# A nanobody against a phage tail assembly chaperone

An acidic glutamate at the start of a helix stood out on this target, the phage tail assembly chaperone protein (E, or 41 or 14) from Hyphomicrobiales. The starting nanobody surrounded it with polar side chains. All structures and binding outcomes described here were computed, not measured.

Target sequence: MTKKATTANVILDYPFEHDGREISSLSFRRMRAGDTLIGEKYSNEEQAGFALLAVLAGVDLEVIERLDVEDLEKATRGAAPLMGKQGVLTLKQLDARDEYLTE

Starting nanobody: QVQLVESGGGLVQAGGSLRLSCAASGLTVSDYNMGWFRQAPGKEREFVAAISIRGNTYYADSVKGRFTISRDNSKNTQYLQMNSLKPEDTAVYYCAAQNWFFVTHELFYVYWGQGTQVTVSS

Predicted starting complex, target first:
Amino acid sequence: MTKKATTANVILDYPFEHDGREISSLSFRRMRAGDTLIGEKYSNEEQAGFALLAVLAGVDLEVIERLDVEDLEKATRGAAPLMGKQGVLTLKQLDARDEYLTE
Amino acid sequence: QVQLVESGGGLVQAGGSLRLSCAASGLTVSDYNMGWFRQAPGKEREFVAAISIRGNTYYADSVKGRFTISRDNSKNTQYLQMNSLKPEDTAVYYCAAQNWFFVTHELFYVYWGQGTQVTVSS
């Protein structure tokens, strides 16, 4: 039985403890139409971004807020393909920048 | 291909003002979150200001109340008005663009200008 991948698992380089458990990875689900309403609750783009990632990973907002900045980038790269056409475009732009910068 | 070109830098006395411009080609500034970063000699590059696609503005604490970011879509240009300049504002200022959420973090900026020098003398 073959199914399309509908999740992304991101292993953290900088794990941490939250509510007595070690957080060492995040597993993101595909974005649903209802998830687009998250952005309407926030006027601040960064708060909206943190909230969206938290919803897709099924974790408290604080978990996303406590990520190392390098792990936030990993999470973005892992979740972006699950976030529709805009997410795919963002991933392509980040990849193009990285290829340019590597020499 | 995207090109961002900064201008308007220079030498100014403390307390003075400058307006930086960032002219864009290959992208439409109204379709991107646009930002300014700066790097002083021997220091890491730091966030200064950003204006999102929706028009929200963001400022580093060190520049709030003194700097104002804006854009003129008809000229495909963004601006940084810098008032009450201090010697610690001396740096190379970079224009940058991105299309994601995290507008204050340089890791998410994909297009960069070459920079313009601002020097504030005491």
């Amino acid at each position: 039985m073959t199914k399309k991948a509908t999740t992304a698992n991101v292993i953290l380089d900088y794990p941490f403890e939250h509510d007595g458990r070690e957080i060492s990875s995040l597993s993101f689900r595909r974005m649903r139409a209802g998830d687009t309403l998250i952005g309407e609750k926030y006027s601040n783009e960064e708060q909206a971004g943190f909230a969206l990632l938290a919803v897709l990973a099924g974790v408290d907002l604080e978990v996303i807020e406590r990520l190392d900045v390098e792990d936030l980038e990993k999470a973005t790269r892992g979740a972006a393909p699950l976030m529709g056409k805009q997410g795919v475009l963002t991933l392509k732009q980040l990849d193009a920048r990285d290829e340019y910068l590597t020499e | 291909q995207v090109q961002l070109v900064e201008s308007g830098g220079g030498l100014v006395q403390a307390g003075g003002s400058l307006r930086l411009s960032c002219a864009a080609s290959g992208l439409t500034v109204s379709d991107y979150n646009m930002g300014w970063f700066r790097q002083a000699p021997g220091k890491e590059r730091e966030f200064v200001a950003a204006i999102s696609i929706r028009g929200n503005t963001y400022y580093a604490d060190s520049v709030k109340g003194r700097f104002t970011i804006s854009r003129d879509n008809s000229k495909n240009t963004q601006y940084l008005q810098m008032n009450s300049l201090k010697p610690e504002d001396t740096a190379v200022y970079y224009c940058a663009a991105q299309n994601w959420f995290f507008v204050t973090h340089e890791l998410f900026y994909v297009y960069w200008g070459q920079g313009t020098q601002v020097t504030v003398s005491s």

Numbering ran sequentially along each chain and followed no antibody scheme. The glutamate, target E45, faced the binder's CDR2 loop, while CDR3 lay across the helices carrying target G49, T76 and T90. Each mutant was made from the reference, the best design up to that point, and compared with it.

## The CDR3 loop and its CDR2 neighbour

Replacing L with I at position 107, in CDR3, was expected to enhance affinity. Like leucine, isoleucine rested against target V69 and made a backbone hydrogen bond to target R97, but it also reached target E73. Binder V103 and H105 gained contact with target E46 and V69, respectively, so the different branching may have seated the loop more snugly. This mutant became the reference.

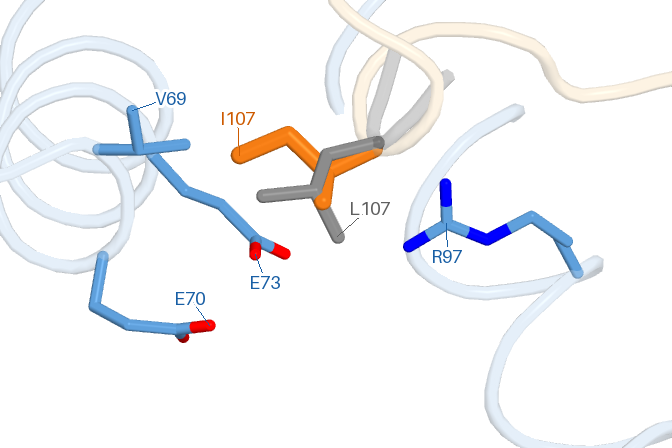
L to I at position 107, with the old side chain in gray, the new one in orange and target V69, E70, E73 and R97 in blue. Throughout, dashed lines are the polar contacts of just the one model drawn; a bond that most other predictions lack is treated as absent in the text.

A mutant pairing N to D at position 56, in CDR2, with F to Y at position 101, in CDR3, was predicted to bind more weakly. Asparagine had hydrogen-bonded to target E45 and the backbone of target S43, whereas aspartate put a negative charge beside that glutamate. The ring at 101 traded target M83 for A48. Charge repulsion was a plausible cause, though neither replacement was tested alone, and the pair was dropped.

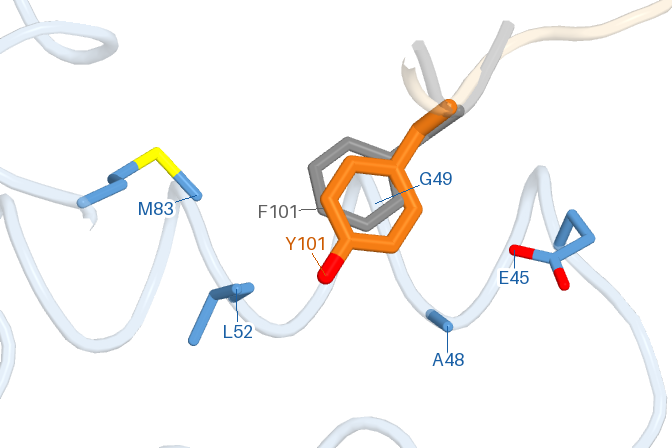
F to Y at position 101, beside target E45, A48, G49, L52 and M83.

I to K at position 53, in CDR2, was predicted to be harmless, with no real gain. Neither side chain held a lasting contact with the target, which probably left room for a charge. Some packing shifted elsewhere, and the reference kept isoleucine.

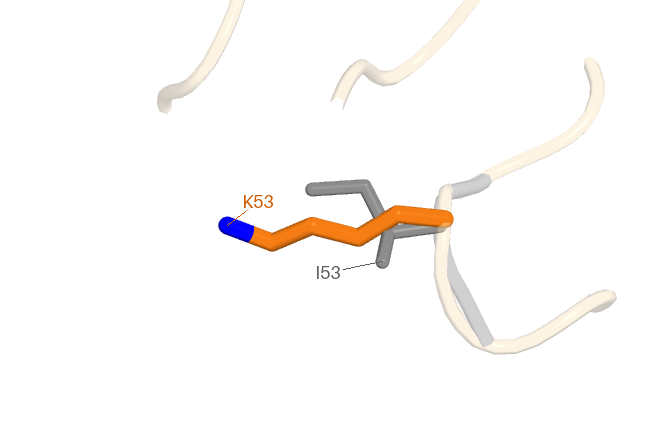
I to K at position 53, with no target residue near enough to draw.

## CDR3 against the helices, CDR2 against the glutamate

F to M at position 102 was predicted to be severely damaging and was discarded. Phenylalanine had nestled among target E46, G49, F50, L53 and L72, a largely hydrophobic patch where glycine left space for a ring. Methionine could not be placed reliably, so the need for a flat, rigid side chain remained an inference.

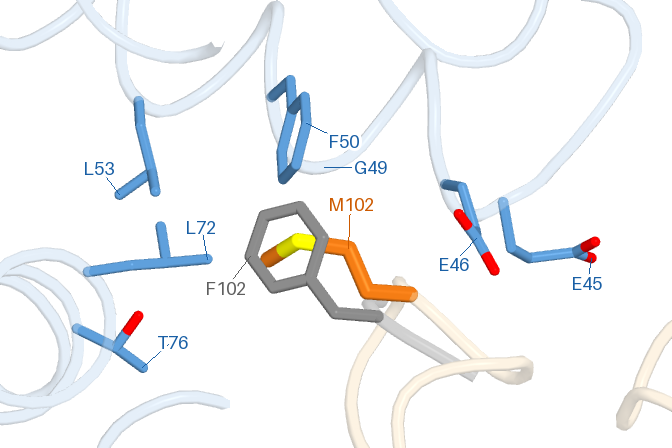
F to M at position 102, among target E45, E46, G49, F50, L53, L72 and T76.

In CDR2, S to V at position 52 was expected to reduce affinity. Serine had hydrogen-bonded to target E45, but valine, lacking a hydroxyl, only grazed it. Binder N56 and Y58 also lost hydrogen bonds to the glutamate, suggesting that these polar groups worked together. Serine stayed.

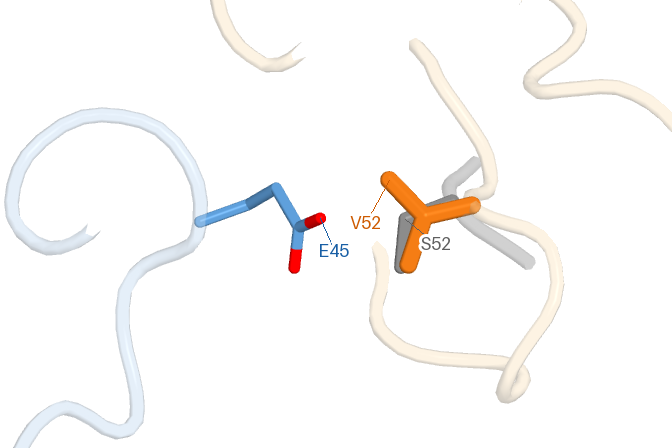
S to V at position 52, next to target E45.

Together, F to Y at position 101 and I to Y at position 107 were predicted to be advantageous. Binder Y101 again exchanged target M83 for A48, keeping G49 and L52. Binder Y107 left target V69, kept E73 and R97, reached L94 and hydrogen-bonded to R77. A long ring tipped with a hydroxyl seemed suited to that mixed polar and hydrophobic surface, although the credit could not be divided between the replacements. Both entered the reference.

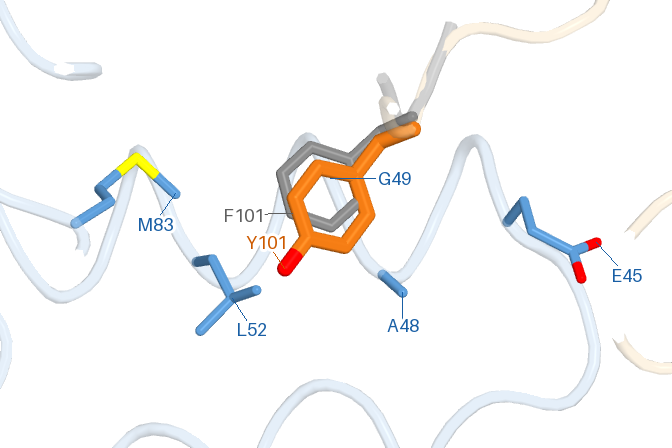
F to Y at position 101, shown with target E45, A48, G49, L52 and M83.

Shortening Q to N at position 98, early in CDR3, was predicted to be harmful, so glutamine was retained. Neither amide engaged the target consistently, and the contacts did not explain the result.

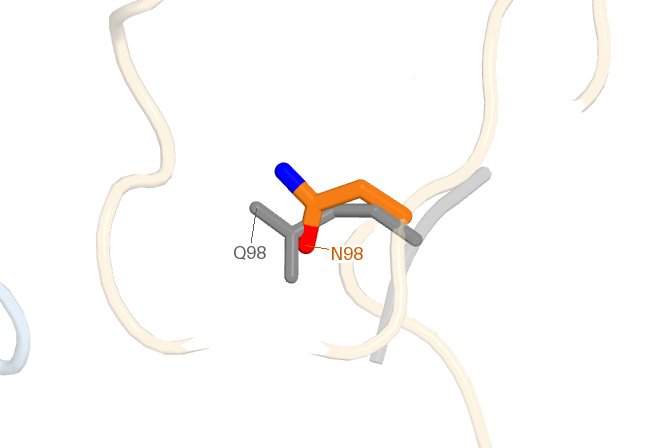
Q to N at position 98, with no target residue within drawing distance.

With S to T at position 52, the nanobody was predicted to bind more weakly. Threonine preserved both the hydrogen bond and the packing with target E45, leaving no visible cause. Its extra methyl group may have fitted poorly, since valine branches at the same carbon. The reference was unchanged.

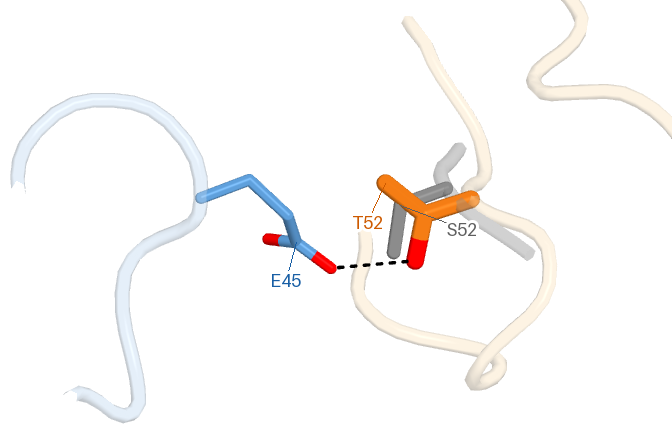
S to T at position 52, alongside target E45.

## Aromatic contacts and the far side of CDR3

W to T at position 100 was expected to reduce affinity sharply. Tryptophan had spanned target T76, A80, M83, G87 and T90, bridging neighbouring helices. Threonine was probably too small to cover that surface, although its own placement was too uncertain to interpret. Tryptophan remained.

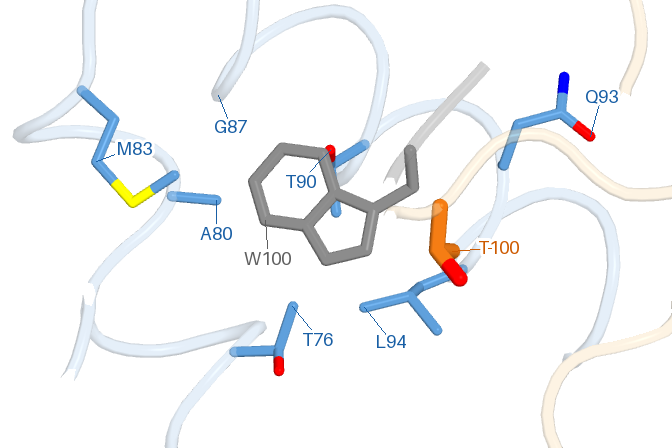
W to T at position 100, with target T76, A80, M83, G87, T90, Q93 and L94.

Y to N at position 58, in CDR2, was predicted to be very harmful and was set aside. Tyrosine had lain against target E45, hydrogen-bonding to both its side chain and its backbone. Asparagine merely brushed target N44, and binder N56 lost its hold on the glutamate too. Polarity without reach was apparently insufficient.

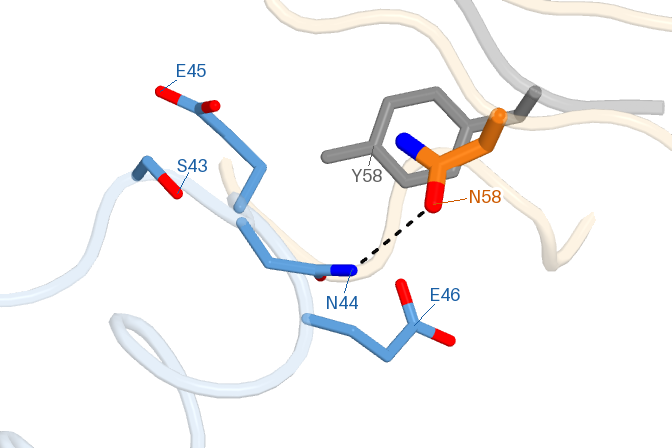
Y to N at position 58, near target S43, N44, E45 and E46.

Near the end of CDR3, V to L at position 110 was predicted to be damaging. Both side chains touched target Q93 and L94. Elsewhere, binder N99 traded a backbone hydrogen bond to target Q86 for a hydrogen bond to Q93, and binder W100 lost target A80. The longer leucine may have nudged the loop without adding useful contact, and valine was kept.

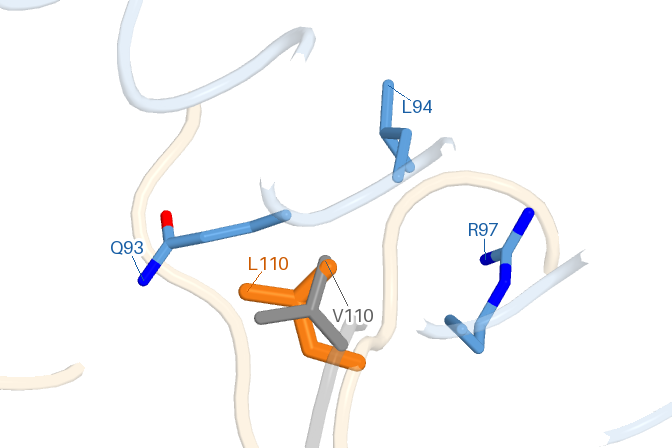
V to L at position 110, against target Q93, L94 and R97.

The mutant with H to Y at position 105 was predicted to bind more tightly. Histidine had only skimmed target E46, whereas tyrosine settled against E46, V69 and L72. Binder T104 and Y58 also gained packing, on target E46 and N44 respectively. The larger ring probably covered hydrophobic surface that histidine had left open. This became the new reference.

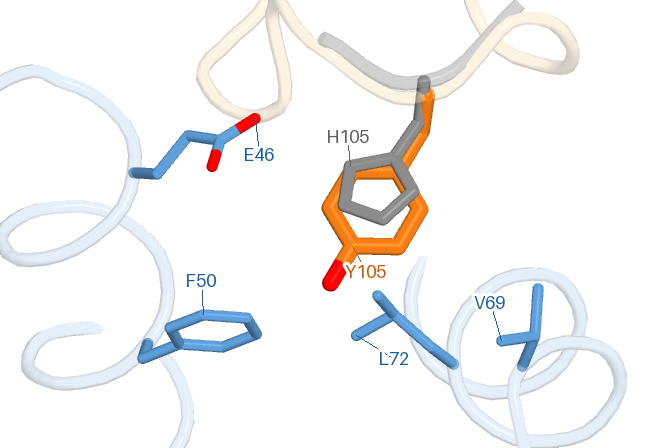
H to Y at position 105, with target E46, F50, V69 and L72.

## The flanks of CDR3 and the rings of both loops

Combining N to H at position 99 with Y to R at position 109 was expected to reduce affinity greatly. Both original residues had hydrogen-bonded through their backbones, binder N99 to target Q86 and T90, and binder Y109 to target R97. Neither new residue could be positioned with confidence. The original side chains may have supported the loop's shape, but the cause was unresolved, and both were retained.

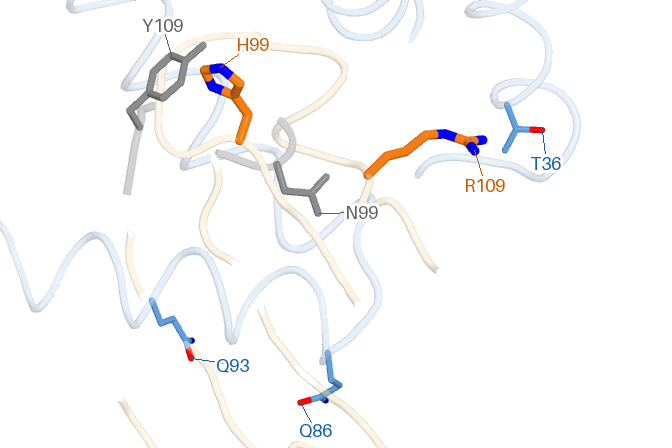
N to H at position 99 and Y to R at position 109, with target T36, Q86 and Q93.

N to T at position 99, made with F to Y at position 102, was predicted to be highly damaging. The backbone bonding at 99 moved from target Q86 and T90 to Q93. The ring at 102 lost target E46, G49 and L53 and hydrogen-bonded to T76, while binder W100 shifted from target M83 and G87 toward E73 and L94. A hydroxyl in the hydrophobic patch may have displaced the loop, but threonine could also have contributed. Neither was adopted.

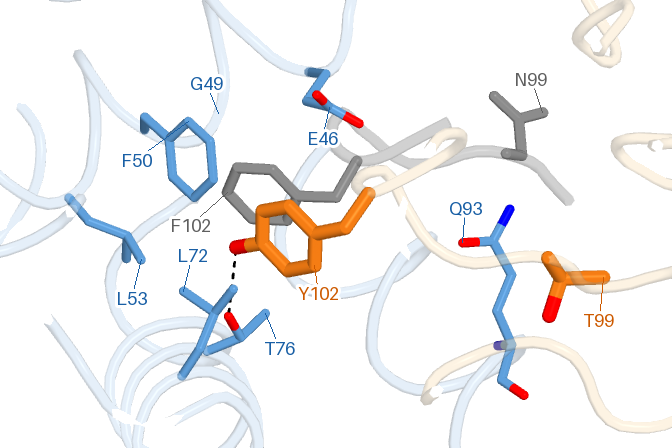
F to Y at position 102 and N to T at position 99, with target E46, G49, F50, L53, L72, T76 and Q93.

After W to F at position 100, the nanobody was predicted to bind far more weakly. Phenylalanine kept target T76, M83 and T90 but missed Q86 and G87, and binder N99 lost its backbone bond to target T90. New contacts from binder R54, including a salt bridge to target E45, did not compensate. As with threonine, the breadth of tryptophan seemed to matter, and the reference stood.

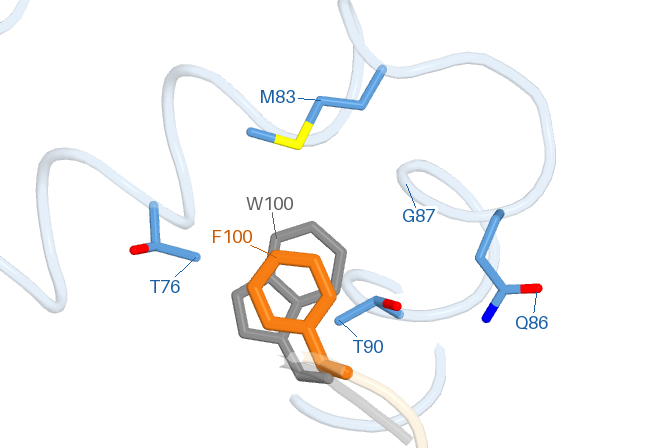
W to F at position 100, among target T76, M83, Q86, G87 and T90.

Y to P at position 58 was predicted to be severely harmful and was not kept. Tyrosine had touched target N44 and hydrogen-bonded to E45, while proline made no stable contact. Binder R54 gained a salt bridge to the glutamate without rescuing the mutant. Like asparagine, proline presumably lacked the reach, and it had no hydrogen bond to donate.

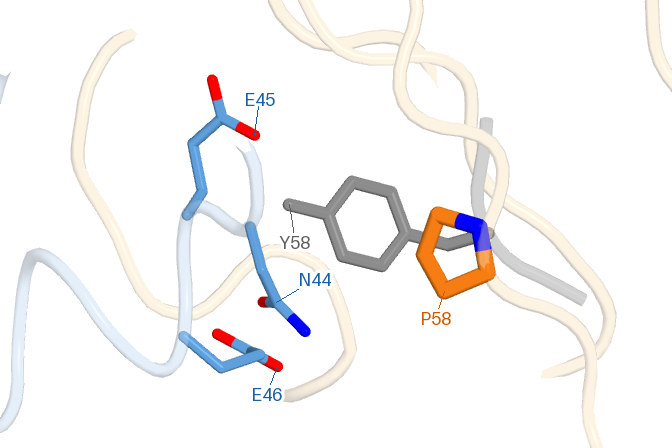
Y to P at position 58, beside target N44, E45 and E46.

## The interface as a whole

The best design carried F to Y at position 101, H to Y at position 105 and L to Y at position 107. It was predicted to bind far more tightly than the starting nanobody, with a confidently modelled interface.

Best design: QVQLVESGGGLVQAGGSLRLSCAASGLTVSDYNMGWFRQAPGKEREFVAAISIRGNTYYADSVKGRFTISRDNSKNTQYLQMNSLKPEDTAVYYCAAQNWYFVTYEYFYVYWGQGTQVTVSS

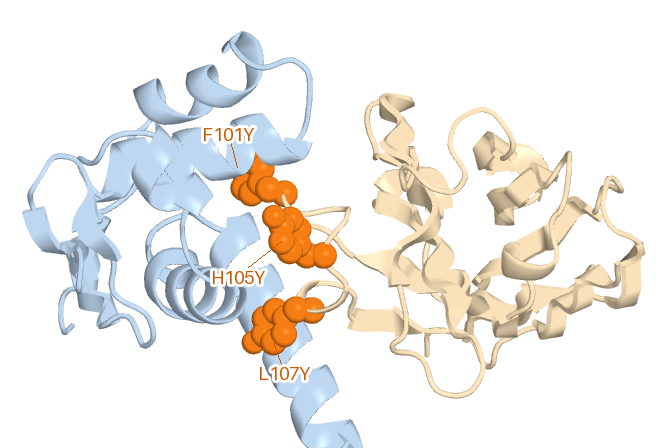
The whole final complex, with the target in pale blue, the binder in pale orange and side chains that differ from the start as orange spheres.

Around target E45, the predictions favored neutral hydrogen-bond donors on the binder: a small serine at 52, asparagine at 56 and a long-reaching tyrosine at 58. Against the helices, they favored a broad tryptophan at 100 and phenylalanine at 102, with tyrosine at 105 covering target V69 and L72. Tyrosines at 101 and 107 were supported only as a pair. Backbone hydrogen bonds from binder positions 99, 103, 104, 107 and 109 completed the modelled interface.

The predictions argued against smaller side chains at 58 or 100, methionine at 102, branching at 52, and even the conservative replacements tried at 98 and 110. On the less direct evidence of paired replacements, they also discouraged a negative charge beside target E45, a hydroxyl on the binder's ring at 102, and disturbing binder N99 or Y109.